The target is a bacterial protein of the GFA family, and the binder is a 64-residue minibinder.

Target sequence: MIRGACLCGAVRLRIEGPLPDPWACHCGQCRKQTGHHLASIEVPRACVAFEGLDAIGRYRASERAERGFCQTCGSTLYWRLDGCETIWIAMGLLDDIEGLHLTRHVHLADKGDYYDIPQTLGVGA

Starting binder: GKMSPEDLEDARYEARRAATMFRRFLENNDLAQMSPERLRAVIEMMIRMLERALNGELPPGPDQ

Co-folded model of the target and the binder:
């Protein structure tokens, strides 16, 4: 079981399931929502339990997906495609997880020009 | 469609990542303590990851 919370603690979560390596999305929407990129992991929705649901804000930047954030502190929580049985949980919410590495970077066409991507394992095209 | 050598290498890499993730999951979890619904969801995710790797598809992750 892995636990996490937003900055203020109003939203809490638990994950009881497989934990893949995180991906970083560098698209414009993810950059505006987080202030940088969105590093997140895909997990089965059935394996995630949220507490503090009243504090969860939801925003639809597109017609196909929902972005969750904490209405109190602004922490990015999740991205979820409509009708999909998986959910992407923001990596920064989670307590330390040994053995996971940020190895894939996607949507690089919209990447900010103020940083480089490390050339360590698995920098994806 | 035949896969290019590069596509085959990507598929092998993704399959190894999936296997590593699920072996870690088995090591860290008691399956007898999991609900049938959660266990089914975990198995379905494994299948989906392998299918994406074989088809050269990205998961439906954060995007515009």
């Amino acid at each position: 079981m892995i636990r996490g919370a937003c900055l203020c603690g109003a939203v809490r979560l638990r994950i009881e399931g497989p934990l893949p390596d995180p991906w970083a999305c560098h698209c414009g929407q993810c950059r505006k929502q987080t202030g940088h990129h969105l590093a997140s992991i895909e997990v089965p929705r059935a394996c995630v339990a949220f507490e503090g649901l009243d504090a969860i804000g939801r925003y639809r930047a597109s017609e196909r997906a929902e972005r969750g954030f904490c209405q109190t502190c602004g922490s990015t929580l999740y991205w979820r495609l409509d009708g999909c049985e998986t959910i992407w949980i923001a990596m920064g919410l989670l307590d330390d997880i040994e053995g996971l590495h940020l190895t894939r970077h996607v949507h690089l066409a919209d990447k900010g020009d103020y940083y480089d991507i490390p050339q360590t394992l698995g920098v994806g095209a | 469609g035949k896969m290019s050598p590069e596509d085959l290498e990507d598929a092998r890499y993704e399959a190894r990542r999936a296997a590593t993730m699920f072996r870690r999951f088995l090591e860290n979890n008691d399956l007898a303590q999991m609900s049938p619904e959660r266990l089914r969801a975990v198995i379905e995710m494994m299948i989906r990851m392998l299918e994406r790797a074989l088809n050269g598809e990205l998961p439906p992750g954060p995007d515009q």

The site spans a proline-rich target loop from E16 to P22, strands carrying W23, E42, W88 and R104, and a patch around C25, C27 and H107. The binder meets it with two helices and a C-terminal tail. Every structure and outcome here is a prediction, with no affinity measurement behind it. Each round mutates the baseline, the best design so far.

## Round 1: position 17

What does R17Q do in the binder's first helix? It is computed to be favorable. The arginine sits near target R104, positive charge against positive charge, whereas the neutral glutamine only grazes target D21. Relief of that repulsion is a likely explanation, and the gain comes even though binder P60 loses its packing on target L81. R17Q enters the baseline.

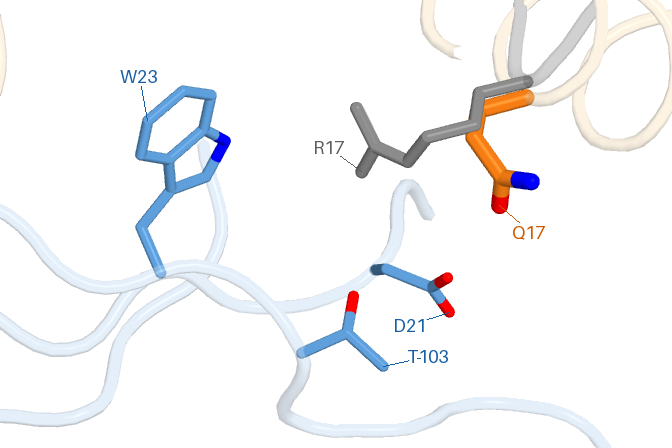
R17Q near target D21, W23 and T103, with the old side chain gray, the new one orange and target residues blue. Each close-up shows one of several predicted models, with close polar atoms joined by dashes; the text counts only contacts that most of the models share.

## Round 2: position 27

Does reversing a charge on the first helix with E27K matter? The mutation is predicted to be tolerated, with no real change. Neither side chain keeps a steady contact with the target, so the charge presumably has nothing to act on. The baseline keeps E27.

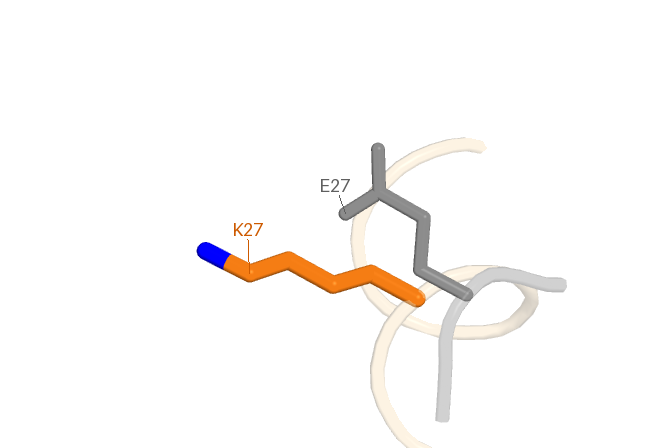
E27K, with no target residue close enough to draw.

## Round 3: position 16

What about the opposite reversal, R16E? It is computed to be neutral. Although it neighbors binder position 17, this residue makes no lasting target contact as arginine or as glutamate. R16 stays.

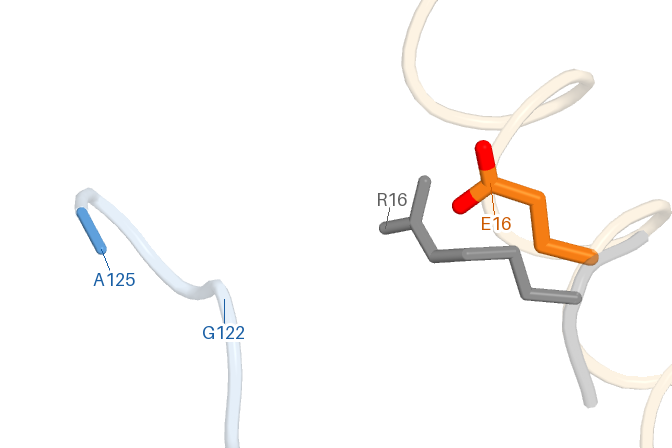
R16E with target G122 and A125.

## Round 4: positions 13, 14, 25 and 63

How do Y13W, E14M, F25R and D63L fare together? They bring a large predicted loss and are dropped. In the baseline, binder Y13 hydrogen-bonds to target T103, E14 forms a salt bridge with target R104, F25 rests on target G17 and P18, and D63 lies against target H107. The mutations remove a hydroxyl and two negative charges, and put a positive charge on a nonpolar patch. The variant cannot be placed reliably, and no single culprit can be named.

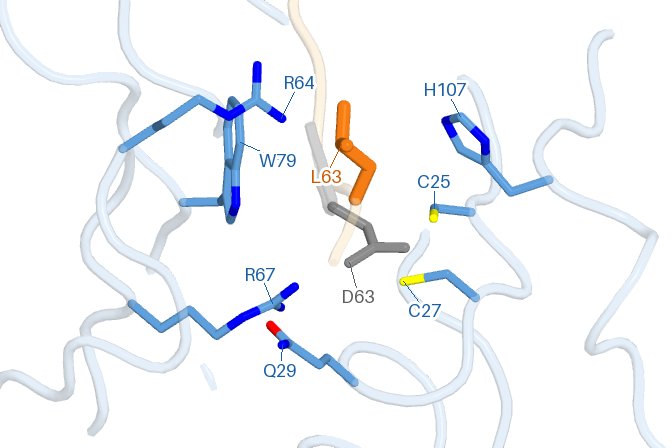
D63L with target C25, C27, Q29, R64, R67, W79 and H107.

## Round 5: positions 24, 58, 59 and 64

What follows from R24Y in the first helix with L58W, P59L and Q64Y in the tail? The set is predicted to be severely damaging. Binder R24 and Q64 have only glancing contacts beforehand, but L58 sits on target W23, and P59 on target W23 and W88. Extra bulk and the loss of a rigid proline may spoil that fit, though the variant's position is too uncertain to tell. None is kept.

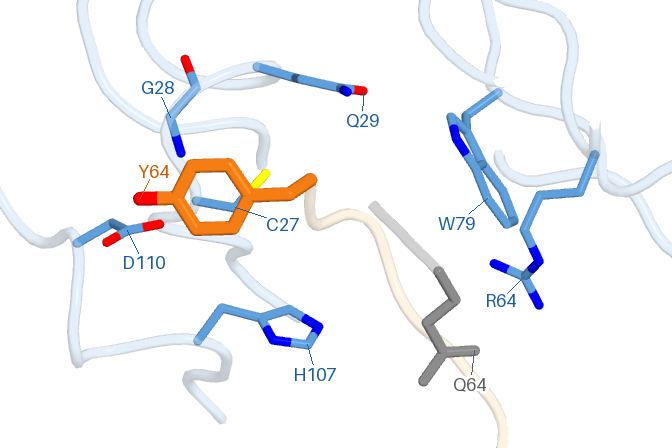
Q64Y, with the variant laid onto the earlier design's pose, near target C27, Q29, R64, H107 and D110.

## Round 6: positions 48 and 63

What happens with two new aromatics, R48F and D63Y? The pair is computed to be strongly unfavorable and is discarded. Binder R48, on the second helix, only brushes target T86, while D63 lies against target H107. A ring may be too large at position 63, but R48F could equally be responsible, and no dependable binding geometry emerges to settle it.

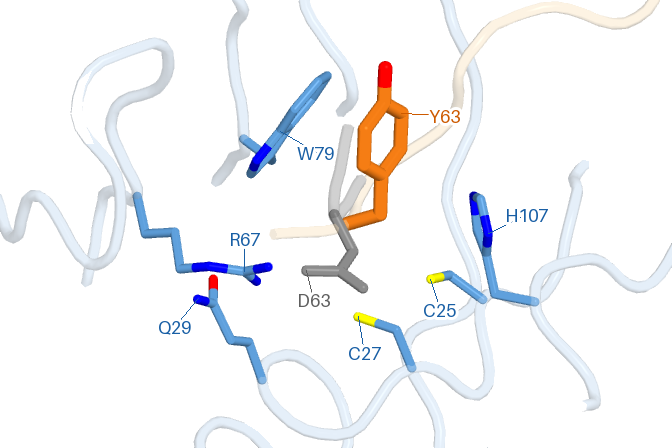
D63Y with target C25, C27, Q29, R67, W79 and H107.

## Round 7: positions 17, 21, 41 and 62

What is the effect of Q17R, M21L, A41R and P62F? Together they are predicted to destabilize the complex greatly, so the baseline stands. Q17R undoes round 1. Binder M21 covers target P18, L19 and P20, A41 lies just off target P44 and A46, and P62 nestles among target C25, L38, W79 and W88. Larger residues at 41 and 62 could crowd these surfaces, but without a trustworthy model of the variant this remains a guess.

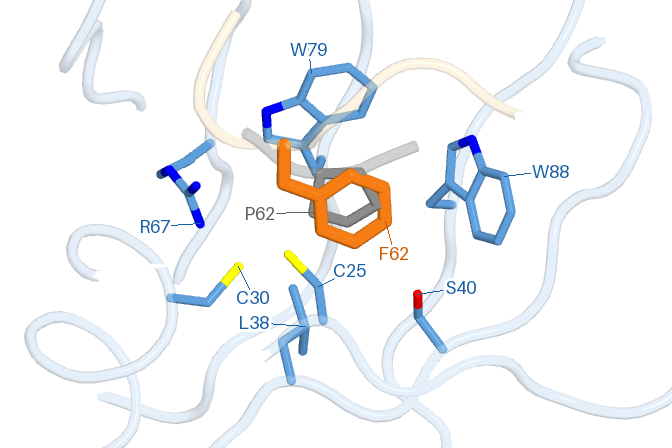
P62F with target C25, L38, W79 and W88.

## Round 8: position 64

What does Q64F do at the end of the tail? It is predicted to be tolerated, without a gain. The glutamine skims target S62 and R64, while the phenylalanine settles against target C27, Q29 and H107. More contact does not always improve a design, perhaps here because fixing a mobile terminus has its own cost. Q64 stays.

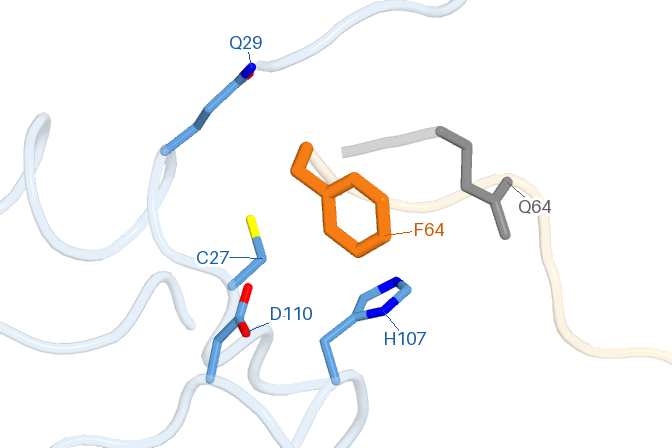
Q64F, with the old binder laid onto the new pose, near target C27, Q29, H107 and D110.

## Round 9: positions 21 and 42

How does the design respond to M21W and V42W, one on each helix? The result is a predicted loss. Binder W21 keeps the methionine's packing on target P18 to P20 and hydrogen-bonds to the P18 backbone. Where binder V42 touches just target P18, W42 bonds to the target E16 backbone and spreads across G17, P20, V43, P44 and C47. These richer contacts do not explain the loss, though two large rings might strain the helix pair. Both are dropped.

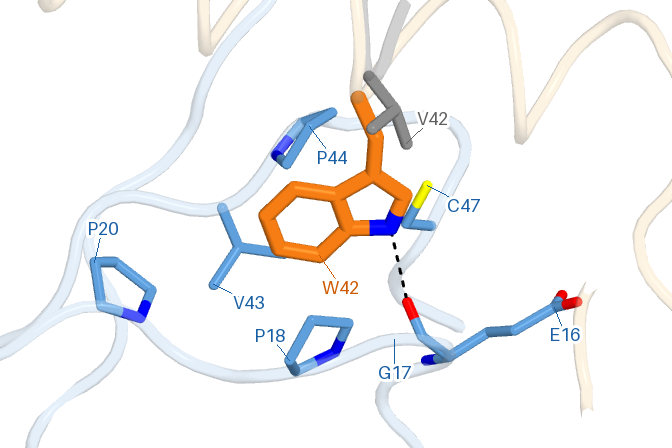
V42W with target E16, G17, P18, P20, V43, P44 and C47.

## Round 10: positions 9 and 42

What comes of E9R with V42E? The pair is predicted to be very damaging and is set aside. Binder E9 has no steady partner on the target, but V42 packs on target P18. A glutamate there would bring charge to a nonpolar contact near the acidic target E16. That makes V42E the likelier cause, although it is not tested alone and the variant's placement is unreliable.

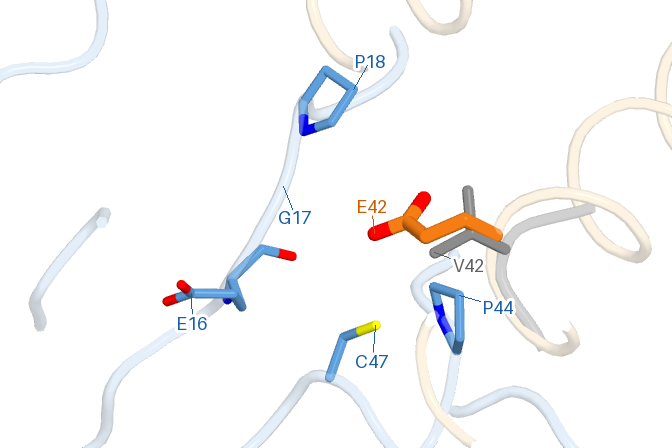
V42E with target E16, G17, P18, P44 and C47.

## Round 11: position 9

And E9L by itself? It is computed to make little difference. Neither glutamate nor leucine engages the target steadily from this part of the first helix, which fits the suspicion that position 42 matters more in round 10. E9 is retained.

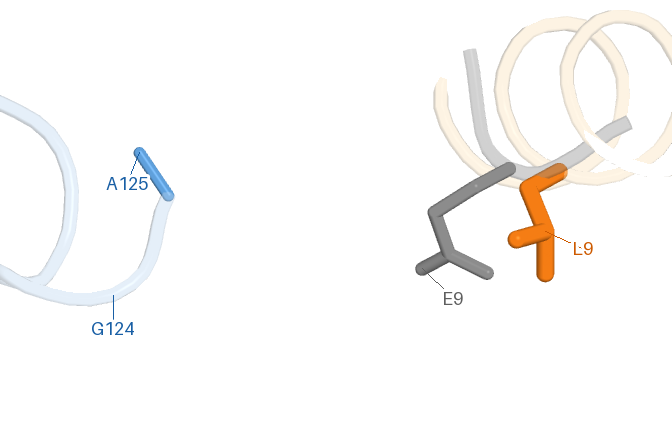
E9L with target G124 and A125.

## Round 12: position 38

What does R38A do on the second helix? It is predicted to be tolerated, leaving the design about level. The arginine forms a salt bridge with target E16 and packs on target C47, while alanine hardly reaches target A46 and C47. Binder E44 also comes near the like-charged target E85. The bridge seems to be worth little, as is common for ion pairs exposed to water. R38 remains.

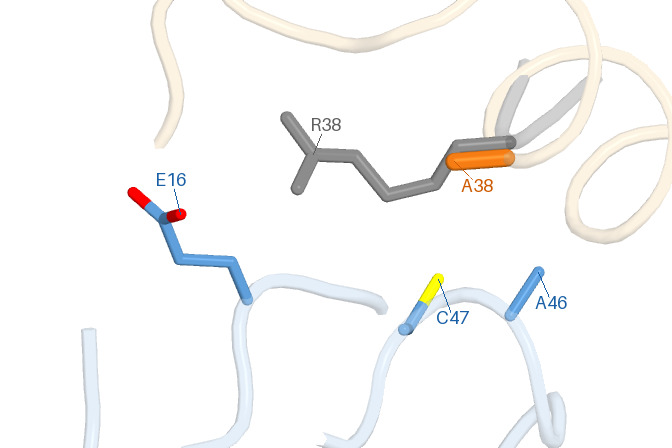
R38A with target E16, A46 and C47.

## Round 13: positions 24 and 38

How does R24P combine with R38Y? The outcome is a large predicted loss. Binder Y38 gives up the salt bridge but packs on target E16 and C47 and hydrogen-bonds to the target G17 backbone. Binder P24 loses the arginine's light contacts around target L19 and G99, and F25 slips off target G17. Since round 12 suggests the bridge is dispensable, proline distorting the first helix is a plausible cause, though the tyrosine is not cleared. Neither is kept.

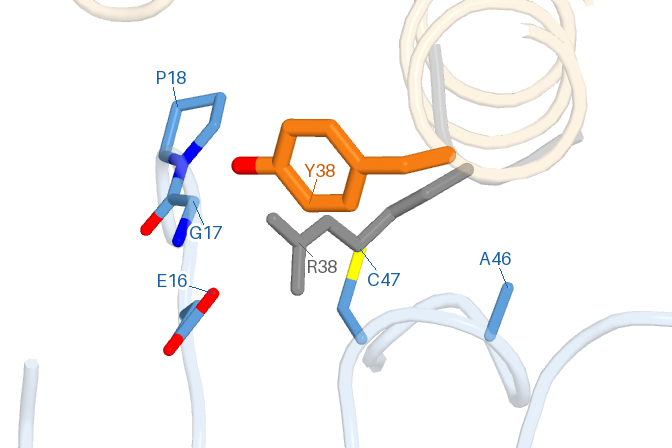
R38Y with target E16, G17, P18, A46 and C47.

## Round 14: positions 25, 28, 38 and 63

What do F25Y, N28Y, R38K and D63V do as a group? They are predicted to be advantageous, and all four enter the baseline. Binder N28, in the loop between the helices, has no steady contact, but Y28 packs on target G17 and P18 and hydrogen-bonds to the backbones of target M1 and G17. Binder Y25 keeps target P18 but leaves G17, K38 preserves the bridge to target E16, and V63 still meets target H107. Binder D10 replaces E14 as the partner of target R104. Y28 is the most visible addition, but the credit belongs to the group.

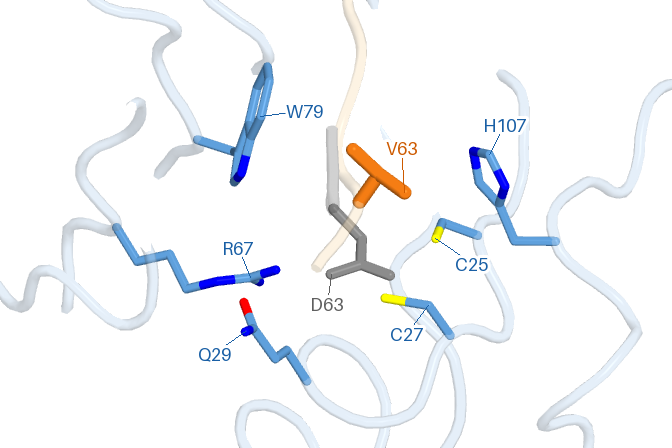
D63V with target C25, C27, Q29, R67, W79 and H107.

## Round 15: positions 25 and 63

What happens when Y25L and V63G shrink two side chains? The pair is predicted to stabilize the complex and is carried forward. Binder L25 still packs on target P18, so a ring appears unnecessary there. G63 trades packing on target H107 for light touches around target C25, C27, R67 and W79. Meanwhile binder P62 gains packing on target C25, Q64 hydrogen-bonds to target H107, and Y13 reaches target W23, although some packing on target P18 and P20 is lost. Glycine may let the tail seat more closely, but its effect cannot be separated from the leucine's.

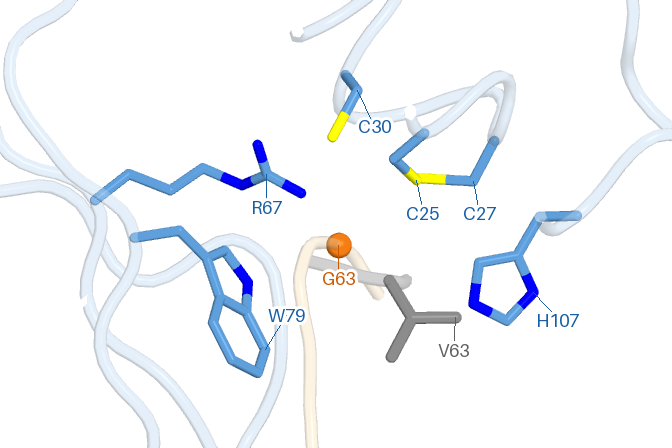
V63G with target C25, C27, C30, R67, W79 and H107.

## Round 16: position 10

Does D10N change things on the first helix? It is computed to be about neutral. The aspartate's salt bridge with target R104 becomes a hydrogen bond from asparagine, so a neutral polar partner seems to serve about as well. The baseline keeps D10.

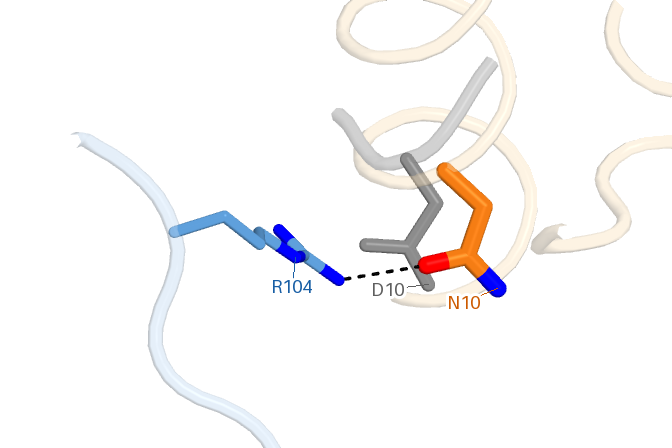
D10N with target R104.

## Round 17: positions 17, 28, 38 and 63

What if Q17R, Y28N, K38R and G63D restore four starting residues? This is computed to be highly unfavorable and is not adopted. Binder N28 loses the tyrosine's hold on target M1 and G17. With D63 back, binder Q64 loses its contacts with target H107 and R64. Binder R38 behaves like the lysine, and R17 now forms a salt bridge with target E42, so the repulsion of round 1 is not evident here. The losses at the loop and tail are the likelier explanation.

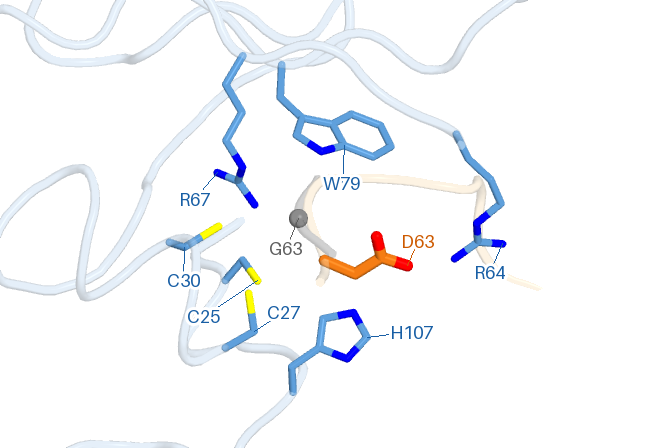
G63D with target C25, C27, C30, R64, R67, W79 and H107.

## Round 18: positions 14 and 38

How do E14H and K38A fare? They are predicted to be tolerated, with no net gain, and the baseline holds. Binder H14 packs on target W23, which the glutamate only grazes. A38 still touches target E16 but loses the salt bridge and target C47. Binder Y13 gains a hydrogen bond to target W23, while Q64 loses its bond to target H107. Gains and losses may cancel, and the bridge again looks optional.

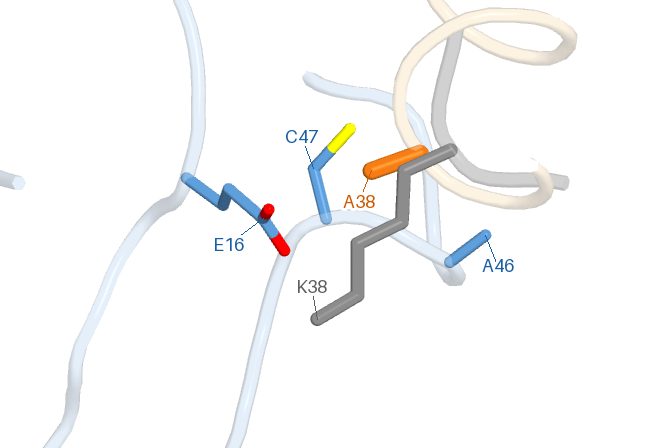
K38A with target E16, A46 and C47.

## What the target wants

The best design comes from round 15 and carries R17Q, F25L, N28Y, R38K and D63G. It is predicted to be far better than the start, with a confidently modelled interface.

Final binder: GKMSPEDLEDARYEARQAATMFRRLLEYNDLAQMSPEKLRAVIEMMIRMLERALNGELPPGPGQ

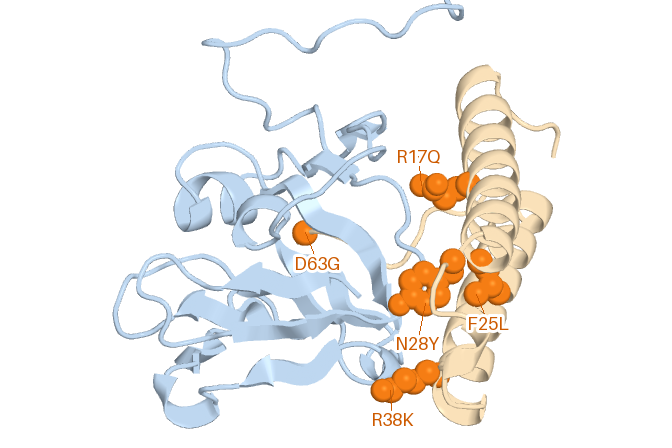
The final complex, with the target pale blue, the binder pale orange and side chains that differ from the start as orange spheres.

The predictions favor moderately sized nonpolar side chains over the target's P18 to P20 loop, as binder M21, L25 and V42 provide, with M45 on target V43 and P44. Beside them, a tyrosine at binder position 28 offers both packing and backbone hydrogen bonds. In the tail, binder P59 and P62 lie on target W23 and W88, and the best design follows them with glycine at 63.

Near target R104, the predictions favor neutral glutamine over arginine at binder position 17 and accept aspartate or asparagine at 10. Binder Y13, R24 and R52 add polar links to target T103, D21 and E42, respectively, though none is tested alone. Positions 9, 16, 27, 38 and 64 accept the single substitutions tried.

The predictions disfavor designs with charge at binder position 25 or 42, paired tryptophans at 21 and 42, proline at 24, replaced tail prolines, or leucine or tyrosine at 63. Each of these warnings comes from combined mutations, so it marks a risk without establishing a cause.